Antibody substitutions at the surface of a VPS9 domain

The covered surface lay on the VPS9 domain of human ankyrin repeat domain-containing protein 27. It took in the first helix, the polar loop after it, a neighbouring pair of lysines and the C-terminal tail. The binder was an antibody Fv, numbered here sequentially along each chain. All structures and changes in binding came from computation, not experiment.

Target sequence: ASEDAAFNKITRSLQDLQQKDIGVKPEFSFNIPRAKRELAQLNKCTSPQQKLVCLRKVVQLITQSPSQRVNLETMCADDLLSVLLYLLVKTEIPNWMANLSYIKNFRFSSLAKDELGYCLTSFEAAIEYIRQGSLSAKP

Starting design: VH: QVQLVQSGAEVKKPGASVKVSCKASGYTSNDYVMHWVRQAPGQGLEWMGRIDFDDGKTKYAPRLQDRVTMTRDTSTSTVYMELSSLRSEDTAVYYCARISSISDAYWGQGTTVTVSS VL: DVVMTQSPLSLPVTLGQPASISCKSSQSLLHYNGRSQLNWFQQRPGQSPRRLIYEGSNRDSGVPDRFSGSGSGTDFTLKISRVEAEDVGVYYCMQSGELPYTFGQGTRLEIK

1. The first variant combined heavy-chain I102L with light-chain H31Q. The isoleucine had rested against target L17 and A137, and the histidine against S13. Predicted affinity stayed about level, so the starting design remained the current lead. In a shifted pose, the leucine reached target L14, L17, D21, L135 and S136, while the glutamine hydrogen-bonded to S13 and the K9 backbone. Bonds lost to target D16 and K36 may have offset these gains.

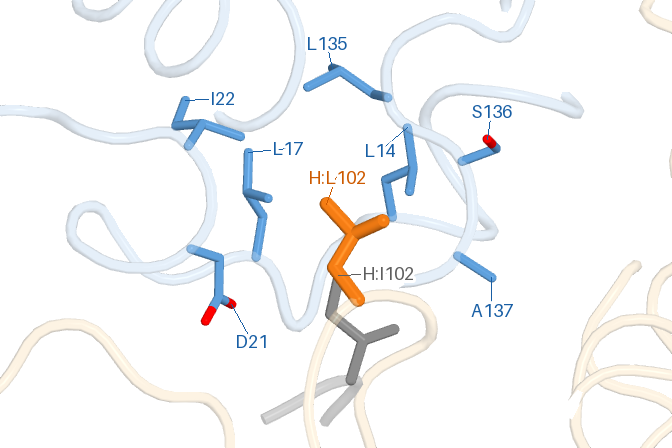
Heavy-chain I102L near target L14, L17 and L135, with the old side chain gray, the new one orange and target residues blue. Here and below, any dashes link polar atoms that lie close in one sampled model; the description keeps to bonds found in a majority of the models.

2. Heavy-chain S101K and S103Y enlarged two CDR-H3 serines that had only grazed the target around Q18 and D21. Computed binding went down. The variant could not be placed reliably on the target, so crowding by the larger side chains was only a possible explanation.

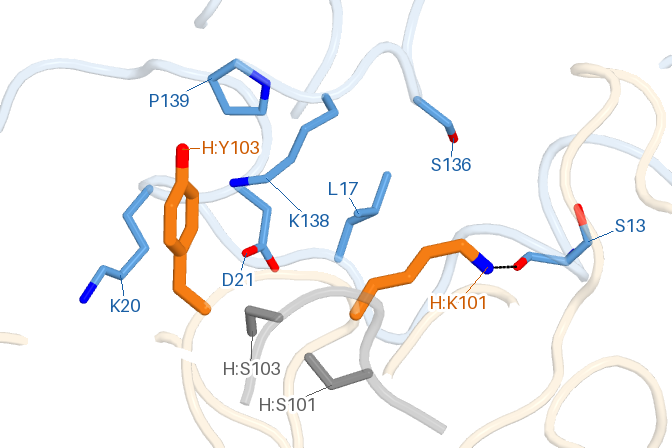
Heavy-chain S101K and S103Y with target L17, K20, D21 and K138.

3. Heavy-chain I102S put a small polar residue where isoleucine had met target L17 and A137. The variant ranked alongside the current lead and was set aside. Serine hydrogen-bonded to target D21 and the A137 backbone, perhaps compensating for the lost nonpolar contact.

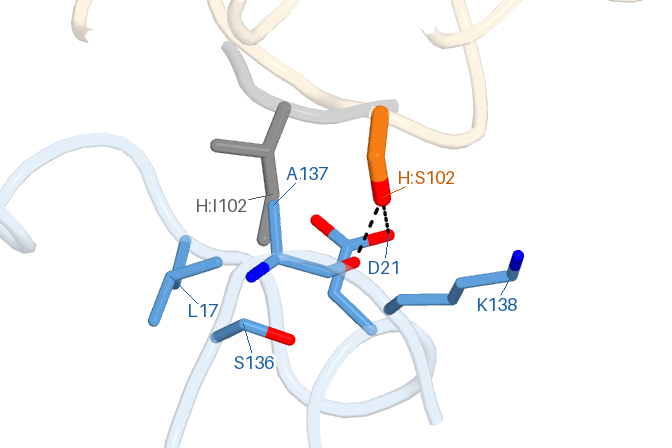
Heavy-chain I102S beside target L17, D21 and A137.

4. Light-chain H31L and Y32S altered CDR-L1. The histidine had touched target S13, while the tyrosine had lain against I10, I130, Q132 and G133 and bonded to the L135 backbone. Predicted affinity rose sharply, and this became the current lead. Leucine settled against target K9 and I10, and serine made little contact. Light-chain N33 now met target I10, and light-chain R35 bonded to the G133 backbone. Removing the bulky ring may have let the loop seat better, although neither substitution was tested alone.

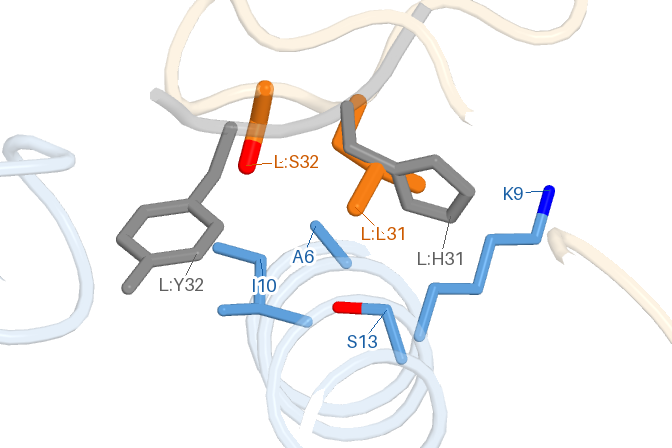
Light-chain H31L and Y32S near target K9, I10 and S13, with the old binder laid onto the new pose.

5. Heavy-chain S100F replaced a serine bonded to target D16 through both side chain and backbone, and heavy-chain D104P replaced an aspartate with no lasting contact. The pair was predicted to weaken binding slightly. Phenylalanine kept only the backbone bond, and proline skimmed target D21. Either the missing hydroxyl or a stiffer loop could have been responsible.

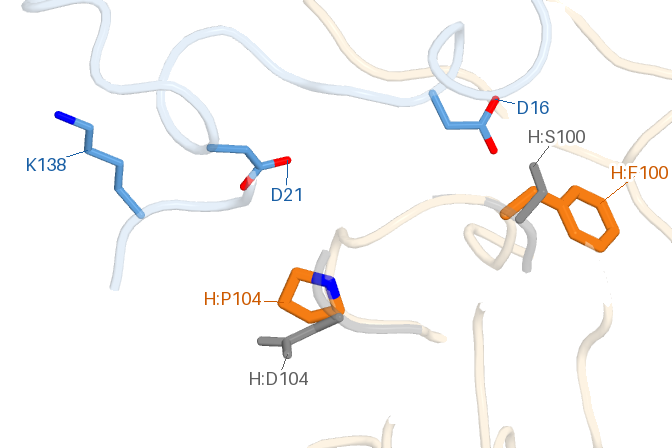
Heavy-chain S100F and D104P with target D16, D21 and K138.

6. Heavy-chain R50D reversed a charge lying against target Q15, while heavy-chain S103N changed a hydrogen-bond partner of D21. Computed binding hardly moved, and neither was kept. The aspartate had no stable target partner, whereas the asparagine bonded to both Q18 and D21. Contacts around target D16 also rearranged, so gains and losses may have cancelled.

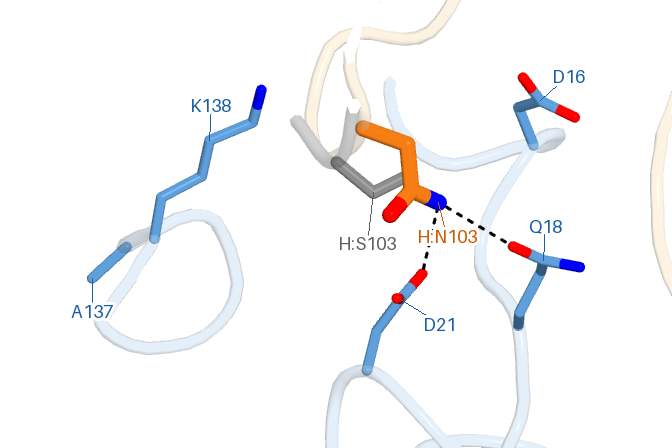
Heavy-chain S103N beside target Q18 and D21.

7. Heavy-chain D54E lengthened a CDR-H2 side chain that had scarcely reached target K36. The variant ranked slightly better and became the current lead. Glutamate formed a salt bridge with K36 and a hydrogen bond to target Y86. Its extra methylene probably brought the same negative charge within reach of both.

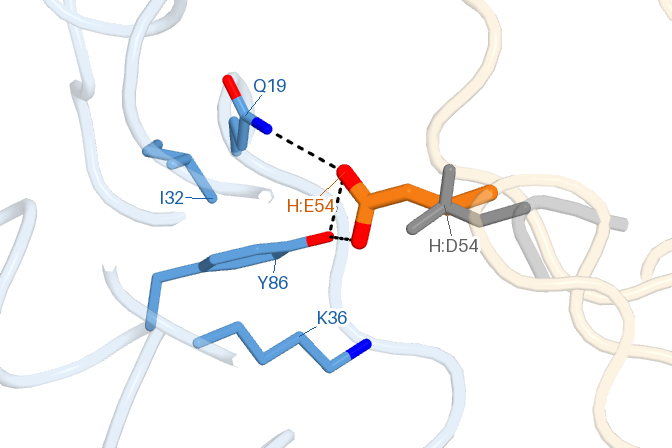
Heavy-chain D54E with target K36 and Y86.

8. Heavy-chain I102L was paired with light-chain R35K. In the current lead, the isoleucine touched target L17 and S136, and the arginine bonded to the backbone of G133 and L135. Predicted affinity was essentially unchanged, and the pair was dropped. Leucine added contacts with target D21 and A137, and lysine preserved both backbone bonds, suggesting that each did much the same job as its predecessor.

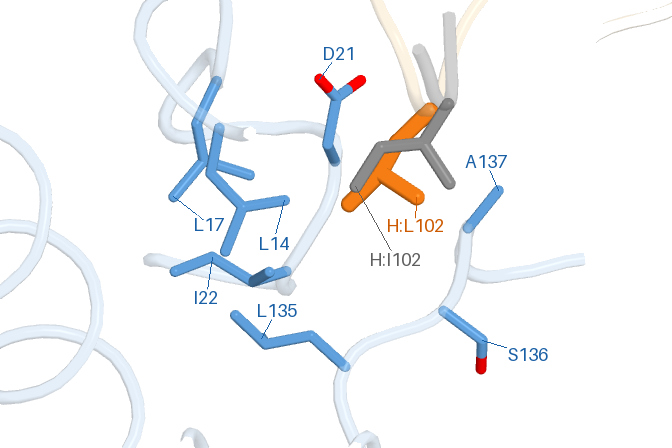
Heavy-chain I102L among target L17, D21, S136 and A137.

9. Heavy-chain D104E and the light-chain framework substitution Y54A changed two residues that had no persistent contact with the target. The ranking held steady, as did the current lead. Glutamate only brushed target K20 and alanine stayed clear, consistent with both positions being peripheral in this design.

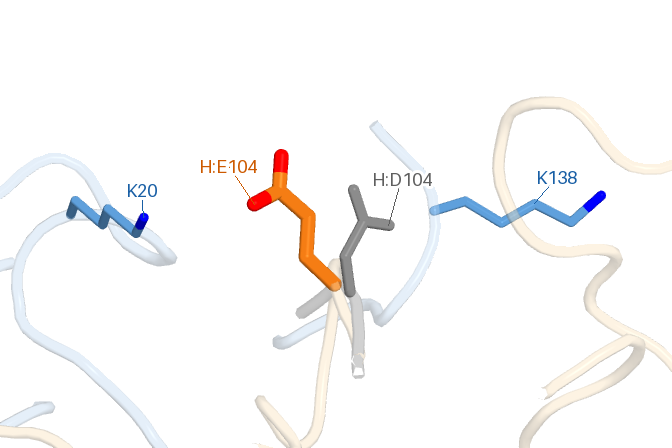
Heavy-chain D104E near target K20 and K138.

10. Heavy-chain I99R and S100F replaced CDR-H3 residues that lightly touched target D16, with the serine also near D21. Computed binding went up slightly, making this the current lead. Arginine bonded to target Q18 and formed a salt bridge with D21, though it sat near the like charge of K20. The backbones of heavy-chain F100 and S101 bonded to target D16. The new charge pair plausibly helped, but the gain belonged to the two substitutions together.

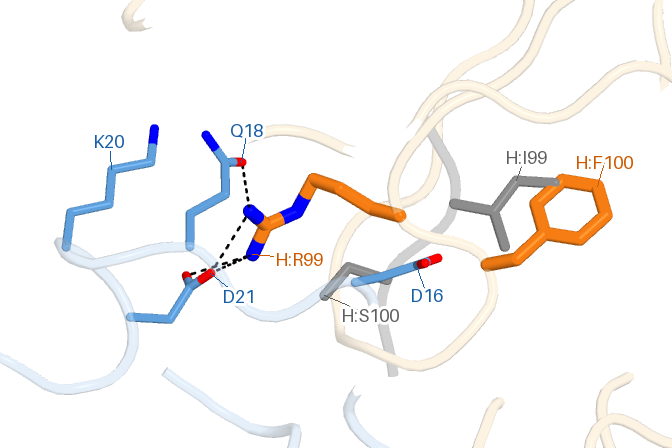
Heavy-chain I99R and S100F with target D16, Q18, K20 and D21.

11. Heavy-chain I102G removed the side chain now lying against target D16, L17 and A137. Predicted affinity fell. Glycine made a backbone bond to target K138, but heavy-chain R99 lost its bonds to Q18 and D21, and heavy-chain F100 its bond to D16. Since serine had been tolerated earlier, added loop flexibility seemed a likelier cause than lost bulk alone.

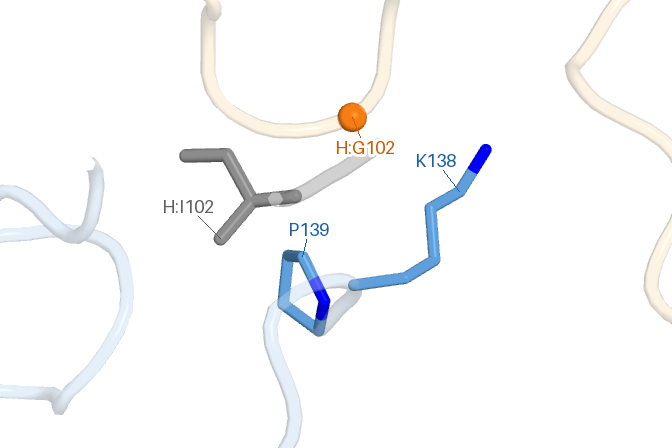
Heavy-chain I102G near target K138 and P139, with the old binder laid onto the new pose.

12. Light-chain R35K was tried alone, replacing an arginine bonded to target S136 and the G133 backbone. It made no appreciable difference to computed binding and was not retained. Lysine bonded to the backbone of target G133 and L135, so either long, positively charged donor appeared to suit the tail.

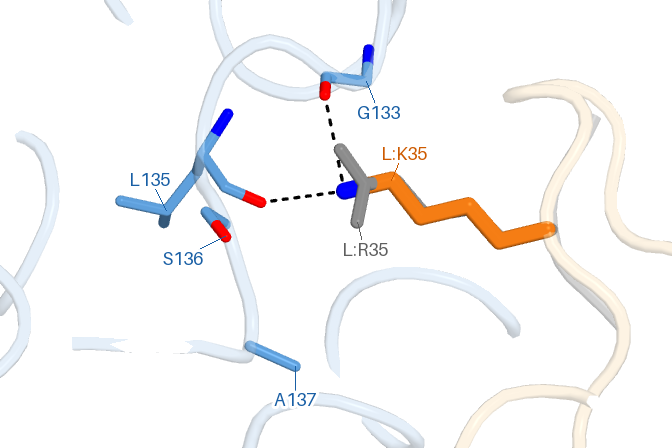
Light-chain R35K beside target G133, L135 and S136.

13. Heavy-chain D55K reversed the charge of a residue salt-bridged to target K36, and heavy-chain D104M replaced one at the fringe of P139. The variant ranked far worse. No dependable structure of the complex emerged. Repulsion from K36 was a reasonable suspect, but a cost from the methionine could not be excluded.

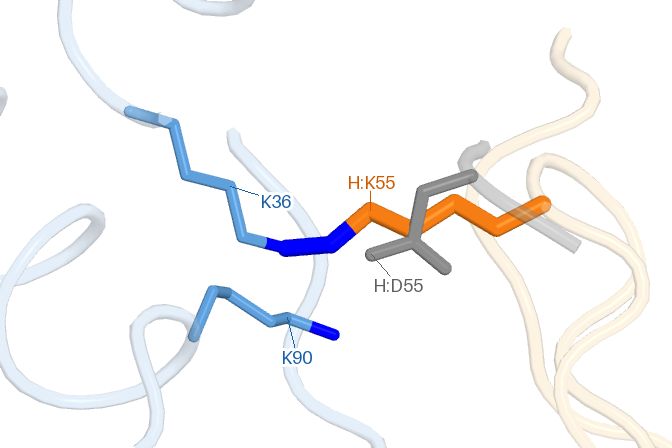
Heavy-chain D55K with target K36 and K90.

14. Heavy-chain S103T added a methyl group to a serine that touched target P139 and bonded to the A137 backbone through both hydroxyl and main chain. Predicted affinity stayed level, leaving the current lead in place. Threonine kept the main-chain bond and rested on target K138 and P139, apparently trading the hydroxyl bond for extra packing.

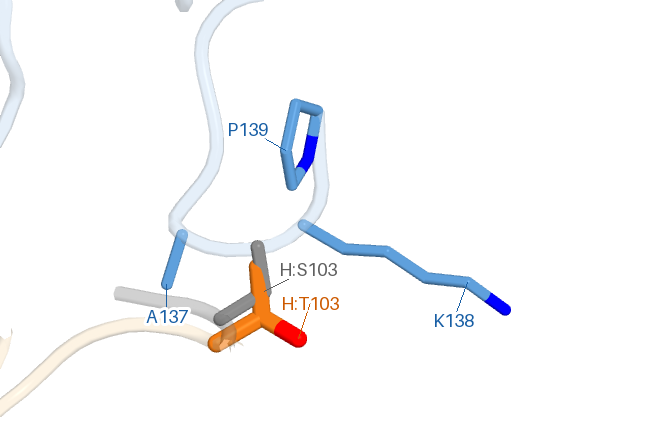
Heavy-chain S103T beside target A137, K138 and P139.

15. Heavy-chain R99L came with light-chain R35K. The first arginine had engaged target Q18 and D21, and the second G133 and S136. Together the substitutions were predicted to weaken binding. Lysine kept both partners, but leucine merely grazed target D16, and heavy-chain S101 lost its bonds to S13 and D16. Because R35K alone had been neutral, losing heavy-chain R99 and its polar contacts was the likely cause.

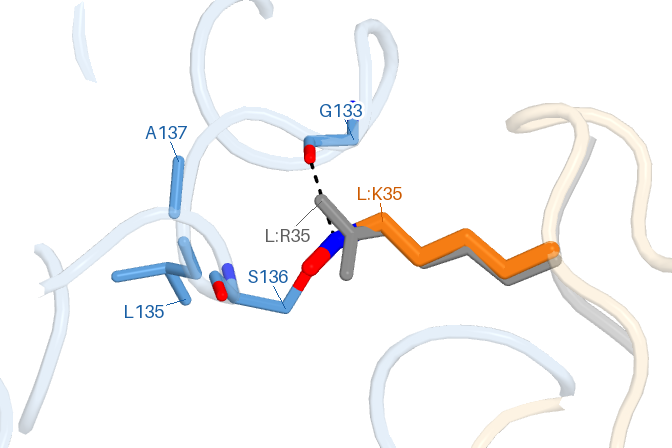
Light-chain R35K with target G133, S136 and A137.

16. Heavy-chain V33I enlarged a CDR-H1 residue resting on target D16, while light-chain Y101R replaced a CDR-L3 tyrosine that hardly reached R12. Computed binding was little changed, and neither was carried forward. Isoleucine met target Q15 instead, and arginine remained marginal. One modest contact seemed to have replaced another.

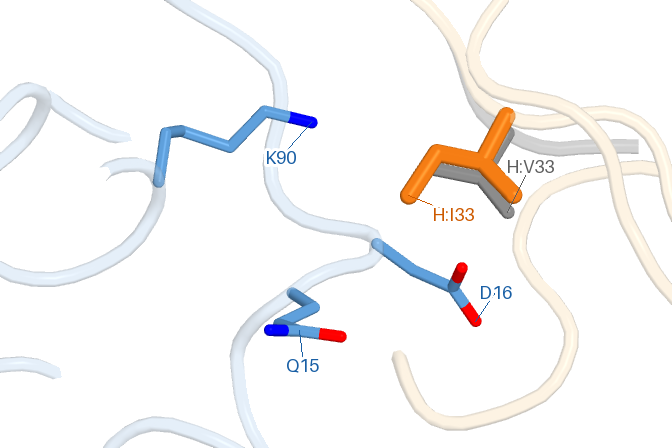
Heavy-chain V33I near target Q15, D16 and K90.

17. Heavy-chain I102N and light-chain N33T came next. The isoleucine had contacted target D16, L17 and A137, and the asparagine I10 and G133. The variant ranked about even with the current lead, which stayed. Threonine preserved the light-chain contacts, while the new asparagine moved to target P139. Several CDR-H3 hydrogen bonds vanished, possibly balanced by a salt bridge from heavy-chain D52 to target K36.

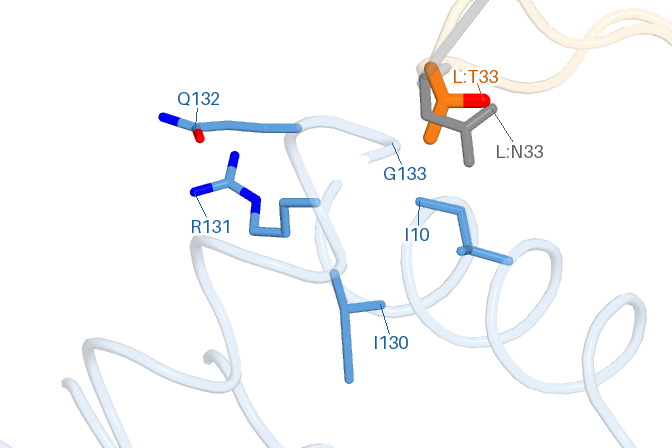
Light-chain N33T beside target I10, Q132 and G133.

18. Heavy-chain R50S shortened the CDR-H2 residue lying against target Q15. Predicted affinity neither rose nor fell appreciably, and the arginine was retained. Serine made no sustained contact, suggesting, as aspartate had in variant 6, that this position contributed little.

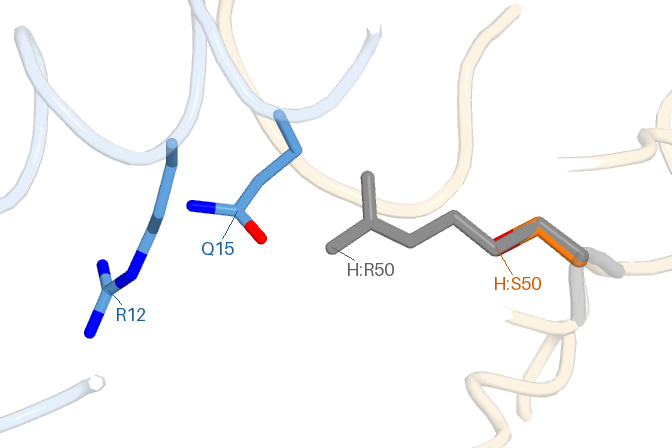
Heavy-chain R50S with target R12 and Q15.

19. Light-chain L31Q put an amide where leucine had leaned on target K9 and I10. Computed binding remained about the same, and leucine stayed. Glutamine hydrogen-bonded to target S13 and the K9 backbone, so polar bonds apparently could stand in for nonpolar packing here.

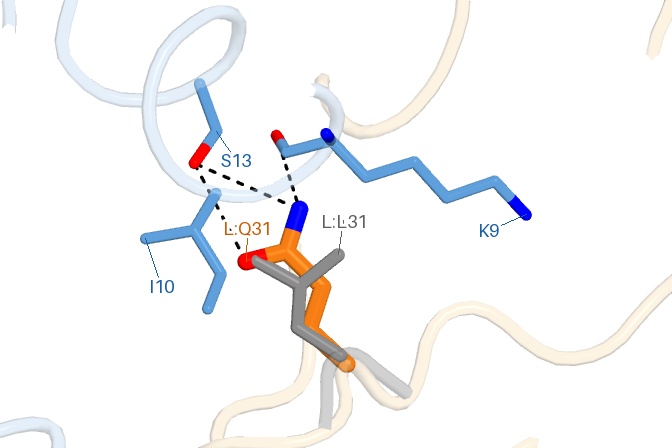
Light-chain L31Q beside target K9, I10 and S13.

The best design overall was variant 10, which carried light-chain H31L and Y32S with heavy-chain D54E, I99R and S100F. It ranked far better than the start, and its interface was predicted with confidence.

Final design: VH: QVQLVQSGAEVKKPGASVKVSCKASGYTSNDYVMHWVRQAPGQGLEWMGRIDFEDGKTKYAPRLQDRVTMTRDTSTSTVYMELSSLRSEDTAVYYCARRFSISDAYWGQGTTVTVSS VL: DVVMTQSPLSLPVTLGQPASISCKSSQSLLLSNGRSQLNWFQQRPGQSPRRLIYEGSNRDSGVPDRFSGSGSGTDFTLKISRVEAEDVGVYYCMQSGELPYTFGQGTRLEIK

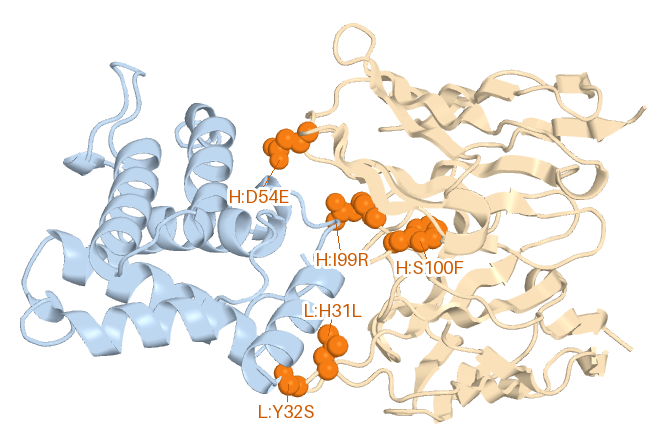
The final complex, with the target pale blue, the binder pale orange and side chains that differ from the start as orange spheres.

Along the target's first helix, the predictions favored a CDR-L1 lying against K9 and I10. The largest gain came with leucine at light-chain 31 together with serine in place of tyrosine at 32, and glutamine later served about as well at 31. The target's tail accepted arginine or lysine at light-chain 35, and serine or threonine at heavy-chain 103.

Elsewhere the predictions favored complementary charge: acids at heavy-chain 52, 54 and 55 facing target K36 and K90, with the longer glutamate at 54, and arginine at heavy-chain 99 reaching Q18 and D21. Heavy-chain H35 and the CDR-H3 backbone held target D16, while heavy-chain D31 and R98 bonded to Q18. Heavy-chain 50 and 102 tolerated varied side chains. The changes to avoid were glycine at heavy-chain 102 and, on the evidence of paired substitutions, leucine at heavy-chain 99, lysine at 55, and bulky residues at 101 and 103 together.